The surface this binder covers on its target, an ABM domain-containing protein from Planctomycetota, is made of one side of a helix, the strands beside it and their neighboring loops. It mixes aliphatic and aromatic side chains with charged groups and exposed backbone. The structures and binding outcomes that follow all come from computation, and none has been measured.

Target sequence: MSVLSVFHIEVHPEQEKAFVADVLATFPIAQKQKGLKGAKAYVPVGEKYKYLLITEWESEKDIKNWMENPDHKKVIAKAGKYVKDHCIKRYSPK

Starting binder sequence: GEEEKISSEELIKRVDRLYEEVQEAVFEIFEKAKNDEEIREAISGIYRNVAPEKKRILSRYADEDPEVIKRVDRLFETILSFLQALLWNYED

Modelled complex:
């Protein structure tokens, strides 16, 4: 049974390069995490500087381990410099 | 084909190196591009180079270790979805 981590992010336009760099640095780390089933990025139609990052996991524990991964936390710690707003939610099938 | 099959270990290294090349190329685009059109054209070019490579590798190595192929597939899908998201940002 899979669980989704859905991360909505709005970035400051002048910081998009830093955001892109950090997202690209995060993907290889995520690919090595136990339980990852997929990772994809989307943008809203007709809007700029907003991103939807979706990761799919085997369990909620795997998401928690990912959020506590030290290399991932280093990338997250920089997020305050370029994120204007963000929201993260977890979803599971009923 | 033109290239001989390589080991699973070497395949993962080749795909990881491709990822690094894409990452560097994207960084350079954002550094050097003058406007959104140049970004879009350059990102589109990267997409056109990476997408066929995914097809080629997954087809050629289809019978290899399923866990290796799943890891390769996931990395390609992640790269391509991110490039597509960037293209949407700069379409108009």
């Amino acid at each position: 049974m899979s669980v989704l981590s859905v991360f909505h992010i709005e970035v400051h336009p002048e910081q998009e390069k830093a955001f892109v760099a950090d997202v690209l640095a995060t993907f290889p780390i995520a690919q090595k995490q136990k339980g990852l089933k997929g990772a994809k990025a989307y943008v809203p139609v007709g809007e700029k500087y907003k991103y939807l990052l979706i990761t799919e996991w085997e369990s909620e524990k795997d998401i928690k381990n990912w959020m506590e991964n030290p290399d991932h936390k280093k990338v997250i710690a920089k997020a305050g410099k370029y994120v204007k707003d963000h929201c993260i939610k977890r979803y599971s099938p009923k | 084909g033109e290239e001989e099959k390589i080991s699973s270990e070497e395949l993962i290294k080749r795909v990881d190196r491709l990822y690094e090349e894409v990452q560097e190329a994207v960084f350079e685009i954002f550094e050097k591009a003058k406007n959104d059109e140049e970004i879009r054209e350059a990102i589109s070019g990267i997409y056109r180079n990476v997408a066929p490579e995914k097809k080629r590798i997954l087809s050629r190595y289809a019978d290899e270790d399923p866990e290796v192929i799943k890891r390769v597939d996931r990395l390609f899908e992640t790269i391509l979805s991110f490039l597509q998201a960037l293209l949407w940002n700069y379409e108009d």

The starting design, which has no reliably modelled position on the target, is the first incumbent. Each trial makes substitutions in the incumbent binder and is compared with it.

In trial 1, L75M seems to enhance predicted affinity. The binder now takes up a defined position, with M75, in its third helix, resting against target Q31. Flexible methionine may fit there more easily than branched leucine, though there is no earlier interface to compare. M75 is carried forward.

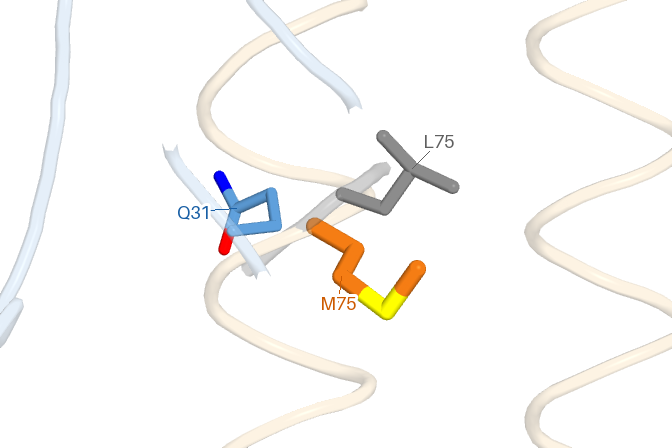
L75M beside target Q31, with the old side chain in gray, the new one in orange and the target's residues in blue. Here and below, any dashes link polar atoms that lie close in one sampled model; the text follows the consensus of the predictions, so the two can differ.

Trial 2 makes two changes, Y19L and N89R, and the predicted hold on the target is much tighter. In the binder's first helix, Y19 lies against target F27, P28 and Q31, whereas L19 makes no lasting contact. In the third, N89 hydrogen-bonds to target E16 and Y51, while the longer, positive R89 forms a salt bridge with E16 and lies along target K48 despite their like charges. Binder A85 and W88 gain contacts with target A41 and Y42, as binder E77, T78 and Y90 lose others. The salt bridge is a plausible cause, but neither substitution is tested alone. Both enter the incumbent.

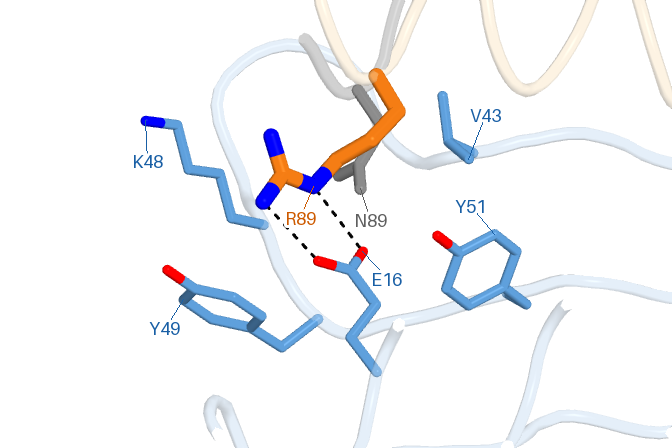
N89R with target E16, K48 and Y51.

Taken together, R74M and D92Q appear binding-neutral in the prediction for trial 3. Binder R74, in the third helix, lies along target L36, K37 and G38 and hydrogen-bonds to the L36 backbone. Methionine cannot keep that bond but touches target Q31, L36 and G38, and binder T78 loses its hydrogen bond to Q31. Position 92, at the binder's tail, has no consistent contact either way. The incumbent stands.

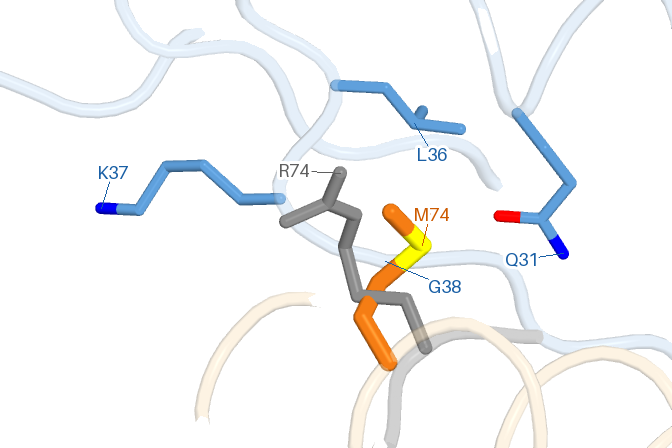
R74M with target Q31, L36, K37 and G38.

In trial 4, A85G with R89L seems to diminish predicted affinity sharply, and the binder can no longer be placed reliably. Glycine removes the methyl group that meets target A41 and Y42 and tends to loosen a helix, while leucine cannot pair with the charge of target E16. Either loss could be responsible, and neither substitution is kept.

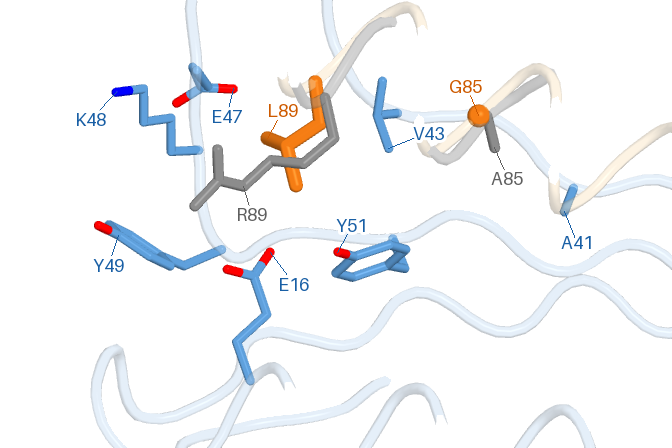
R89L and A85G laid onto the earlier design's pose, near target E16, A41 and K48.

The changes in trial 5 are D36N and F82R; the predicted hold is far looser, with no dependable binding position. D36, in the binder's second helix, only grazes target K48. F82, in the third, sits among target V20, V23, L24, F27 and A41. Putting a charge into that hydrophobic patch is the likelier cause, and the pair is discarded.

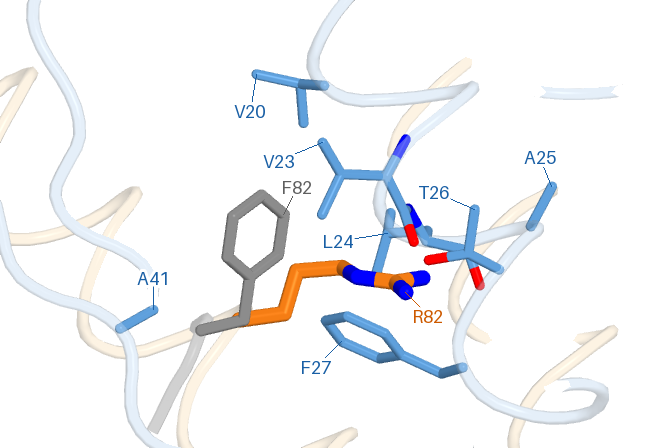
F82R laid onto the earlier design's pose, among target V20, V23, L24, F27 and A41.

Taken on its own in trial 6, F82M is predicted to disfavor binding. Methionine still meets target V20, L24 and F27 but loses V23 and A41, and binder R74 loses its packing against target L36. Hydrophobicity alone seems insufficient: the broad phenyl ring apparently fills the site better than a slender chain. F82 stays.

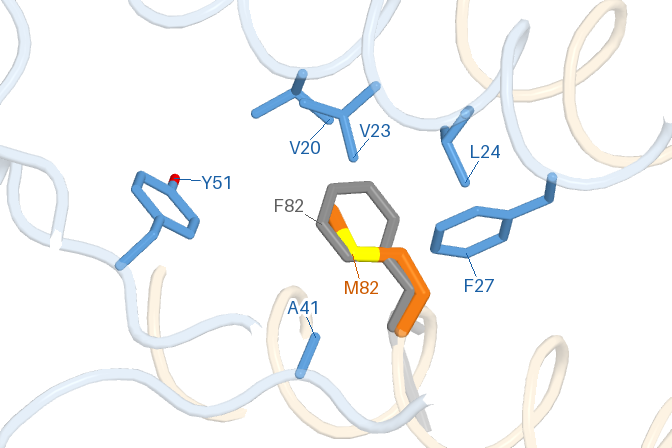
F82M with target V20, V23, L24, F27 and A41.

In trial 7, S81A with F82Y seems to cut predicted affinity heavily, leaving the binder's placement uncertain. Binder S81 touches target K40 and hydrogen-bonds to the backbone of target A41, a bond that alanine's side chain cannot make. Tyrosine keeps the ring at 82 but brings a hydroxyl into nonpolar surroundings. Both could be costly, and neither is retained.

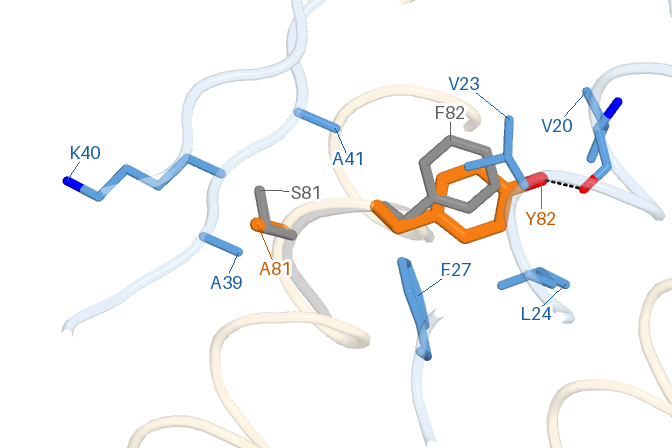
F82Y and S81A with target V20, F27, K40 and A41.

Trial 8 introduces I79M and F82K, and the expected hold is far looser, with no well-defined complex. Binder I79 rests on target F27, and methionine preserves its nonpolar character. Lysine, like arginine earlier, offers a charge to the hydrophobic patch around binder position 82, which makes it the stronger suspect. The incumbent is unchanged.

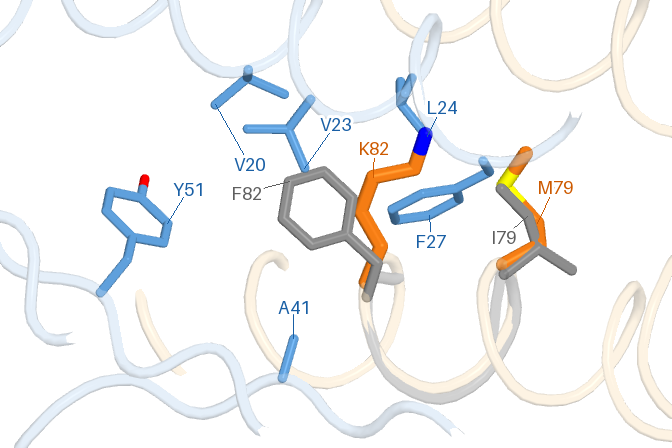
F82K and I79M laid onto the earlier design's pose, near target V20, L24 and F27.

Taken on its own, R74M appears neutral for predicted binding in trial 9. M74 keeps contact with target L36 and G38 but gives up K37 and the backbone hydrogen bond, and binder T78 again loses its bond to target Q31. Nonpolar packing may compensate, or those bonds may contribute little. The substitution is not adopted here.

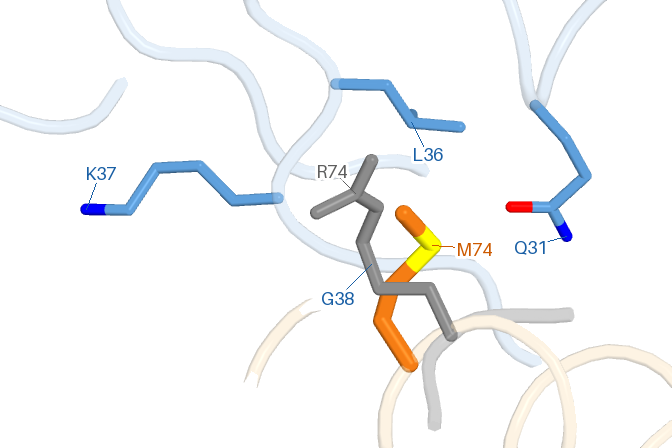
R74M with target L36, K37 and G38.

In trial 10, A85G with R89G seems to lower predicted affinity greatly. G85 only brushes target V43, in place of alanine's contacts with A41 and Y42, and G89 skims target V43, E47 and K48 with no salt bridge to E16. New contacts, including a salt bridge from binder D36 to target K48, do not make up the difference. Two glycines may also weaken the helix. Both are dropped.

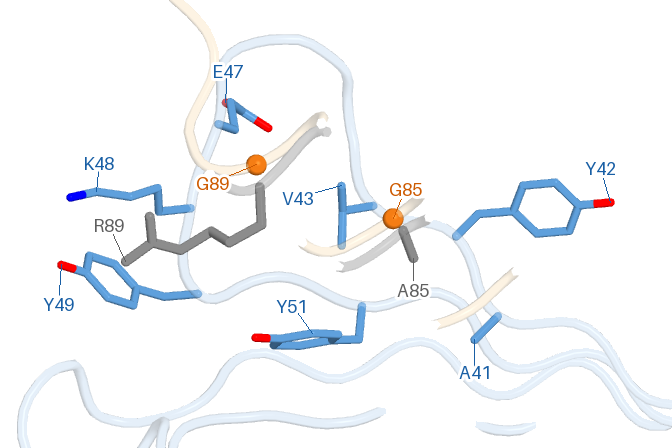
R89G and A85G with target A41, Y42, V43 and K48.

The changes in trial 11 are R74M and F76L; the modelled hold is neither tighter nor looser. M74 lies against target Q31, L36 and G38, and binder T78 once more loses its bond to Q31. Neither residue at binder position 76 engages the target steadily, which probably explains why the result resembles R74M alone. The incumbent remains.

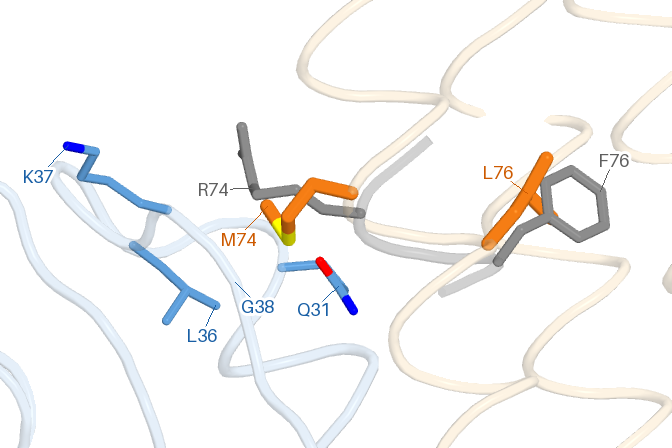
R74M and F76L, with target Q31, L36 and G38.

Taken together in trial 12, R74K and F82L are predicted to disfavor binding strongly. K74 preserves the hydrogen bond to the target's L36 backbone but lies against only K37. L82 reaches target L24 and F27 and loses V20, V23 and A41, while binder T78 loses target A39. Since position 74 tolerates methionine, the underfilled patch at 82 is the more probable cause. Neither is kept.

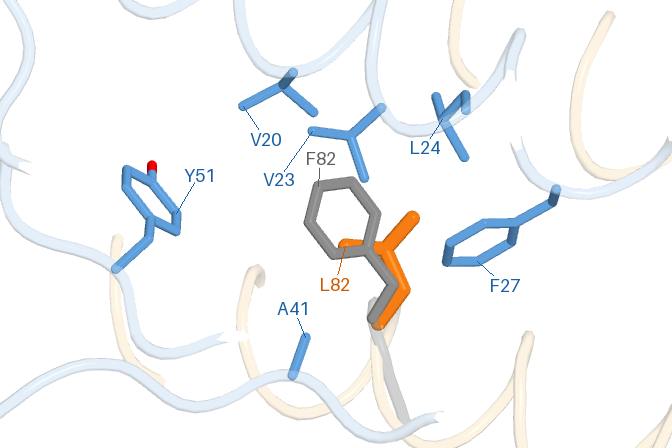
F82L with target V20, V23, L24, F27 and A41.

In trial 13, R71N with I79S seems to leave predicted affinity intact. Binder R71, in the third helix, only grazes target Q31 and K32, and asparagine has no regular contact. Serine at 79 keeps just a trace of isoleucine's contact with target F27, so that packing appears dispensable in this design. The incumbent stands.

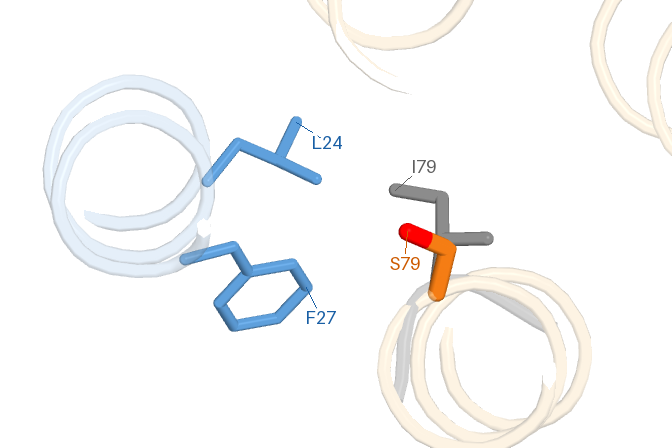
I79S with target L24 and F27.

Trial 14 brings M75G and L86A, and the predicted hold is much looser. G75 scarcely reaches target Q31, and A86 loses leucine's contact with target V20. The binder seems to shift: its E20 meets target P28 and K32, its F27 meets target A21, and its W88 leaves target Y42. Trimming two supports from the third helix may let it slip, though their shares cannot be separated. Both are discarded.

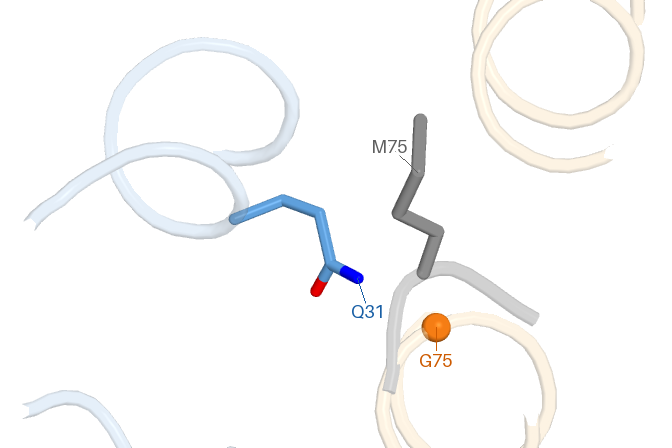
M75G beside target Q31.

As a pair, F30Y and R89Q appear in trial 15 to disfavor predicted binding markedly. Y30, in the binder's first helix, touches target K17 and V20 just as phenylalanine does. Q89 trades the salt bridge for hydrogen bonds to target E16, Y51 and the Y49 backbone, and binder D36, L86 and Y90 gain contacts. Extra contacts need not make a better design. The lost charge may matter most, as trial 2 also suggests, but the new hydroxyl at 30 could contribute. Neither is retained.

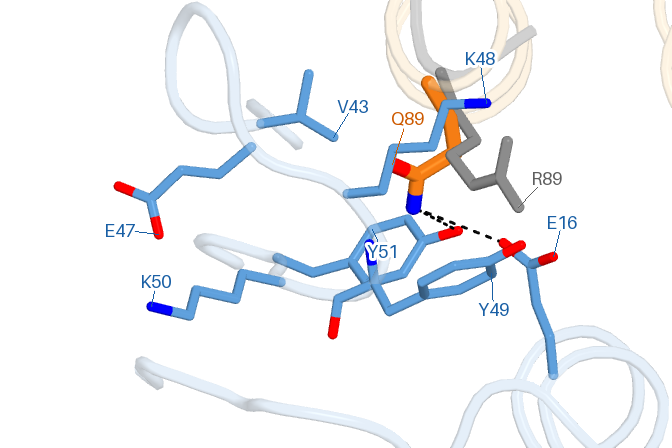
R89Q with target E16, K48, Y49 and Y51.

In trial 16, I12M with I79L seems to enhance predicted affinity. Position 12, in the binder's first helix, has no sustained target contact before or after, and L79 rests on target F27 as isoleucine does. Binder L19 newly reaches target P28. These contacts explain little, although both new residues suit a helix better than isoleucine. The pair joins the incumbent.

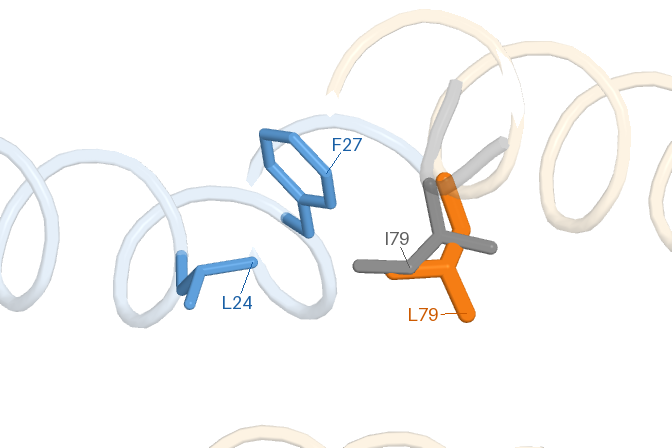
I79L with target L24 and F27.

The change in trial 17 is E20K, and the computed hold is about the same. Binder E20, in the first helix, has no stable contact, while lysine reaches target P28. Binder L19 and Q23 also pick up target Q31 and A25, respectively. These contacts seem peripheral, and the reversed charge finds no partner. E20 stays.

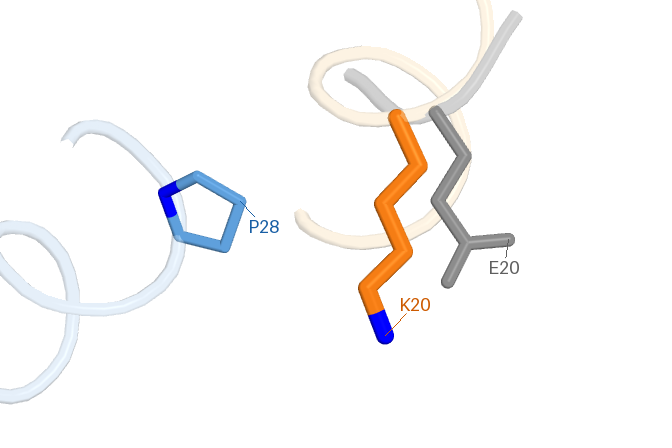
E20K beside target P28.

Taken together, R74M and T78A appear to favor predicted binding in trial 18. M74 exchanges arginine's hydrogen bond to the target's L36 backbone for packing along L36, K37 and G38. A78 keeps threonine's contact with target A39 but not F27. Binder R71 gains hydrogen bonds to the backbone of target Q31 and Q33, and binder Q23 reaches target A25, while binder S81 and W88 lose their packing against target K40 and Y42. R74M alone is neutral in an earlier incumbent, so the smaller residue at 78, or the combination, may let the helix settle more closely. Both are carried forward.

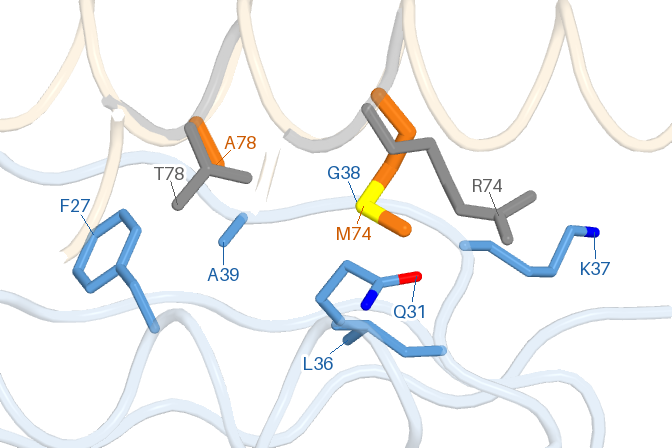
R74M and T78A with target F27, Q31, L36, K37, G38 and A39.

This last design is the best overall, carrying I12M, Y19L, R74M, L75M, T78A, I79L and N89R. It is predicted to bind far better than the start, through a confidently modelled interface.

Final binder sequence: GEEEKISSEELMKRVDRLLEEVQEAVFEIFEKAKNDEEIREAISGIYRNVAPEKKRILSRYADEDPEVIKRVDMMFEALLSFLQALLWRYED

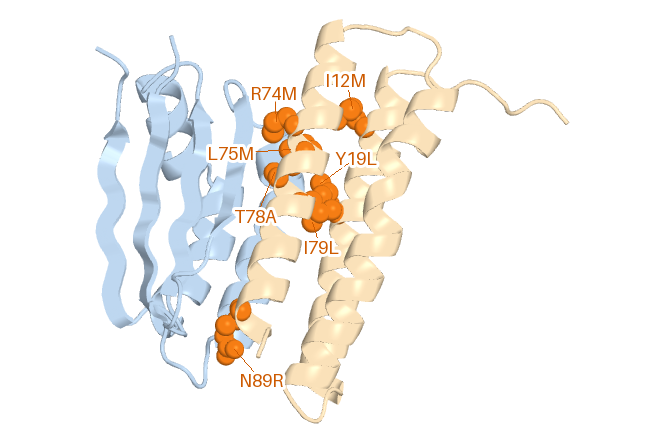
The whole final complex, with the target in pale blue, the binder in pale orange and the side chains that differ from the start as orange spheres.

The predictions favor a binder whose third helix carries the interface, centered on phenylalanine at 82 against target V20, V23, L24, F27 and A41. Every variant that replaces it fares worse, although only methionine is tested alone. Methionine at 75, beside target Q31 and F27, is favored over leucine. Evidence from paired substitutions supports a long, positive side chain at 89 for target E16, methionine at 74 with alanine at 78 along target L36 to A39, and keeping binder S81 for the A41 backbone, A85 for A41 and Y42, and L86 for V20. Position 79 is more permissive, with leucine in the best design.

The binder's first helix lines the target's helix, with M12, L19, Q23, V26 and F30 providing packing and D16 pairing with target K32, though their separate contributions are unknown. What the predictions disfavor is a charged, polar or less space-filling residue at 82, glycine along the binding face of the third helix, and trading the salt bridge to target E16 for neutral contacts.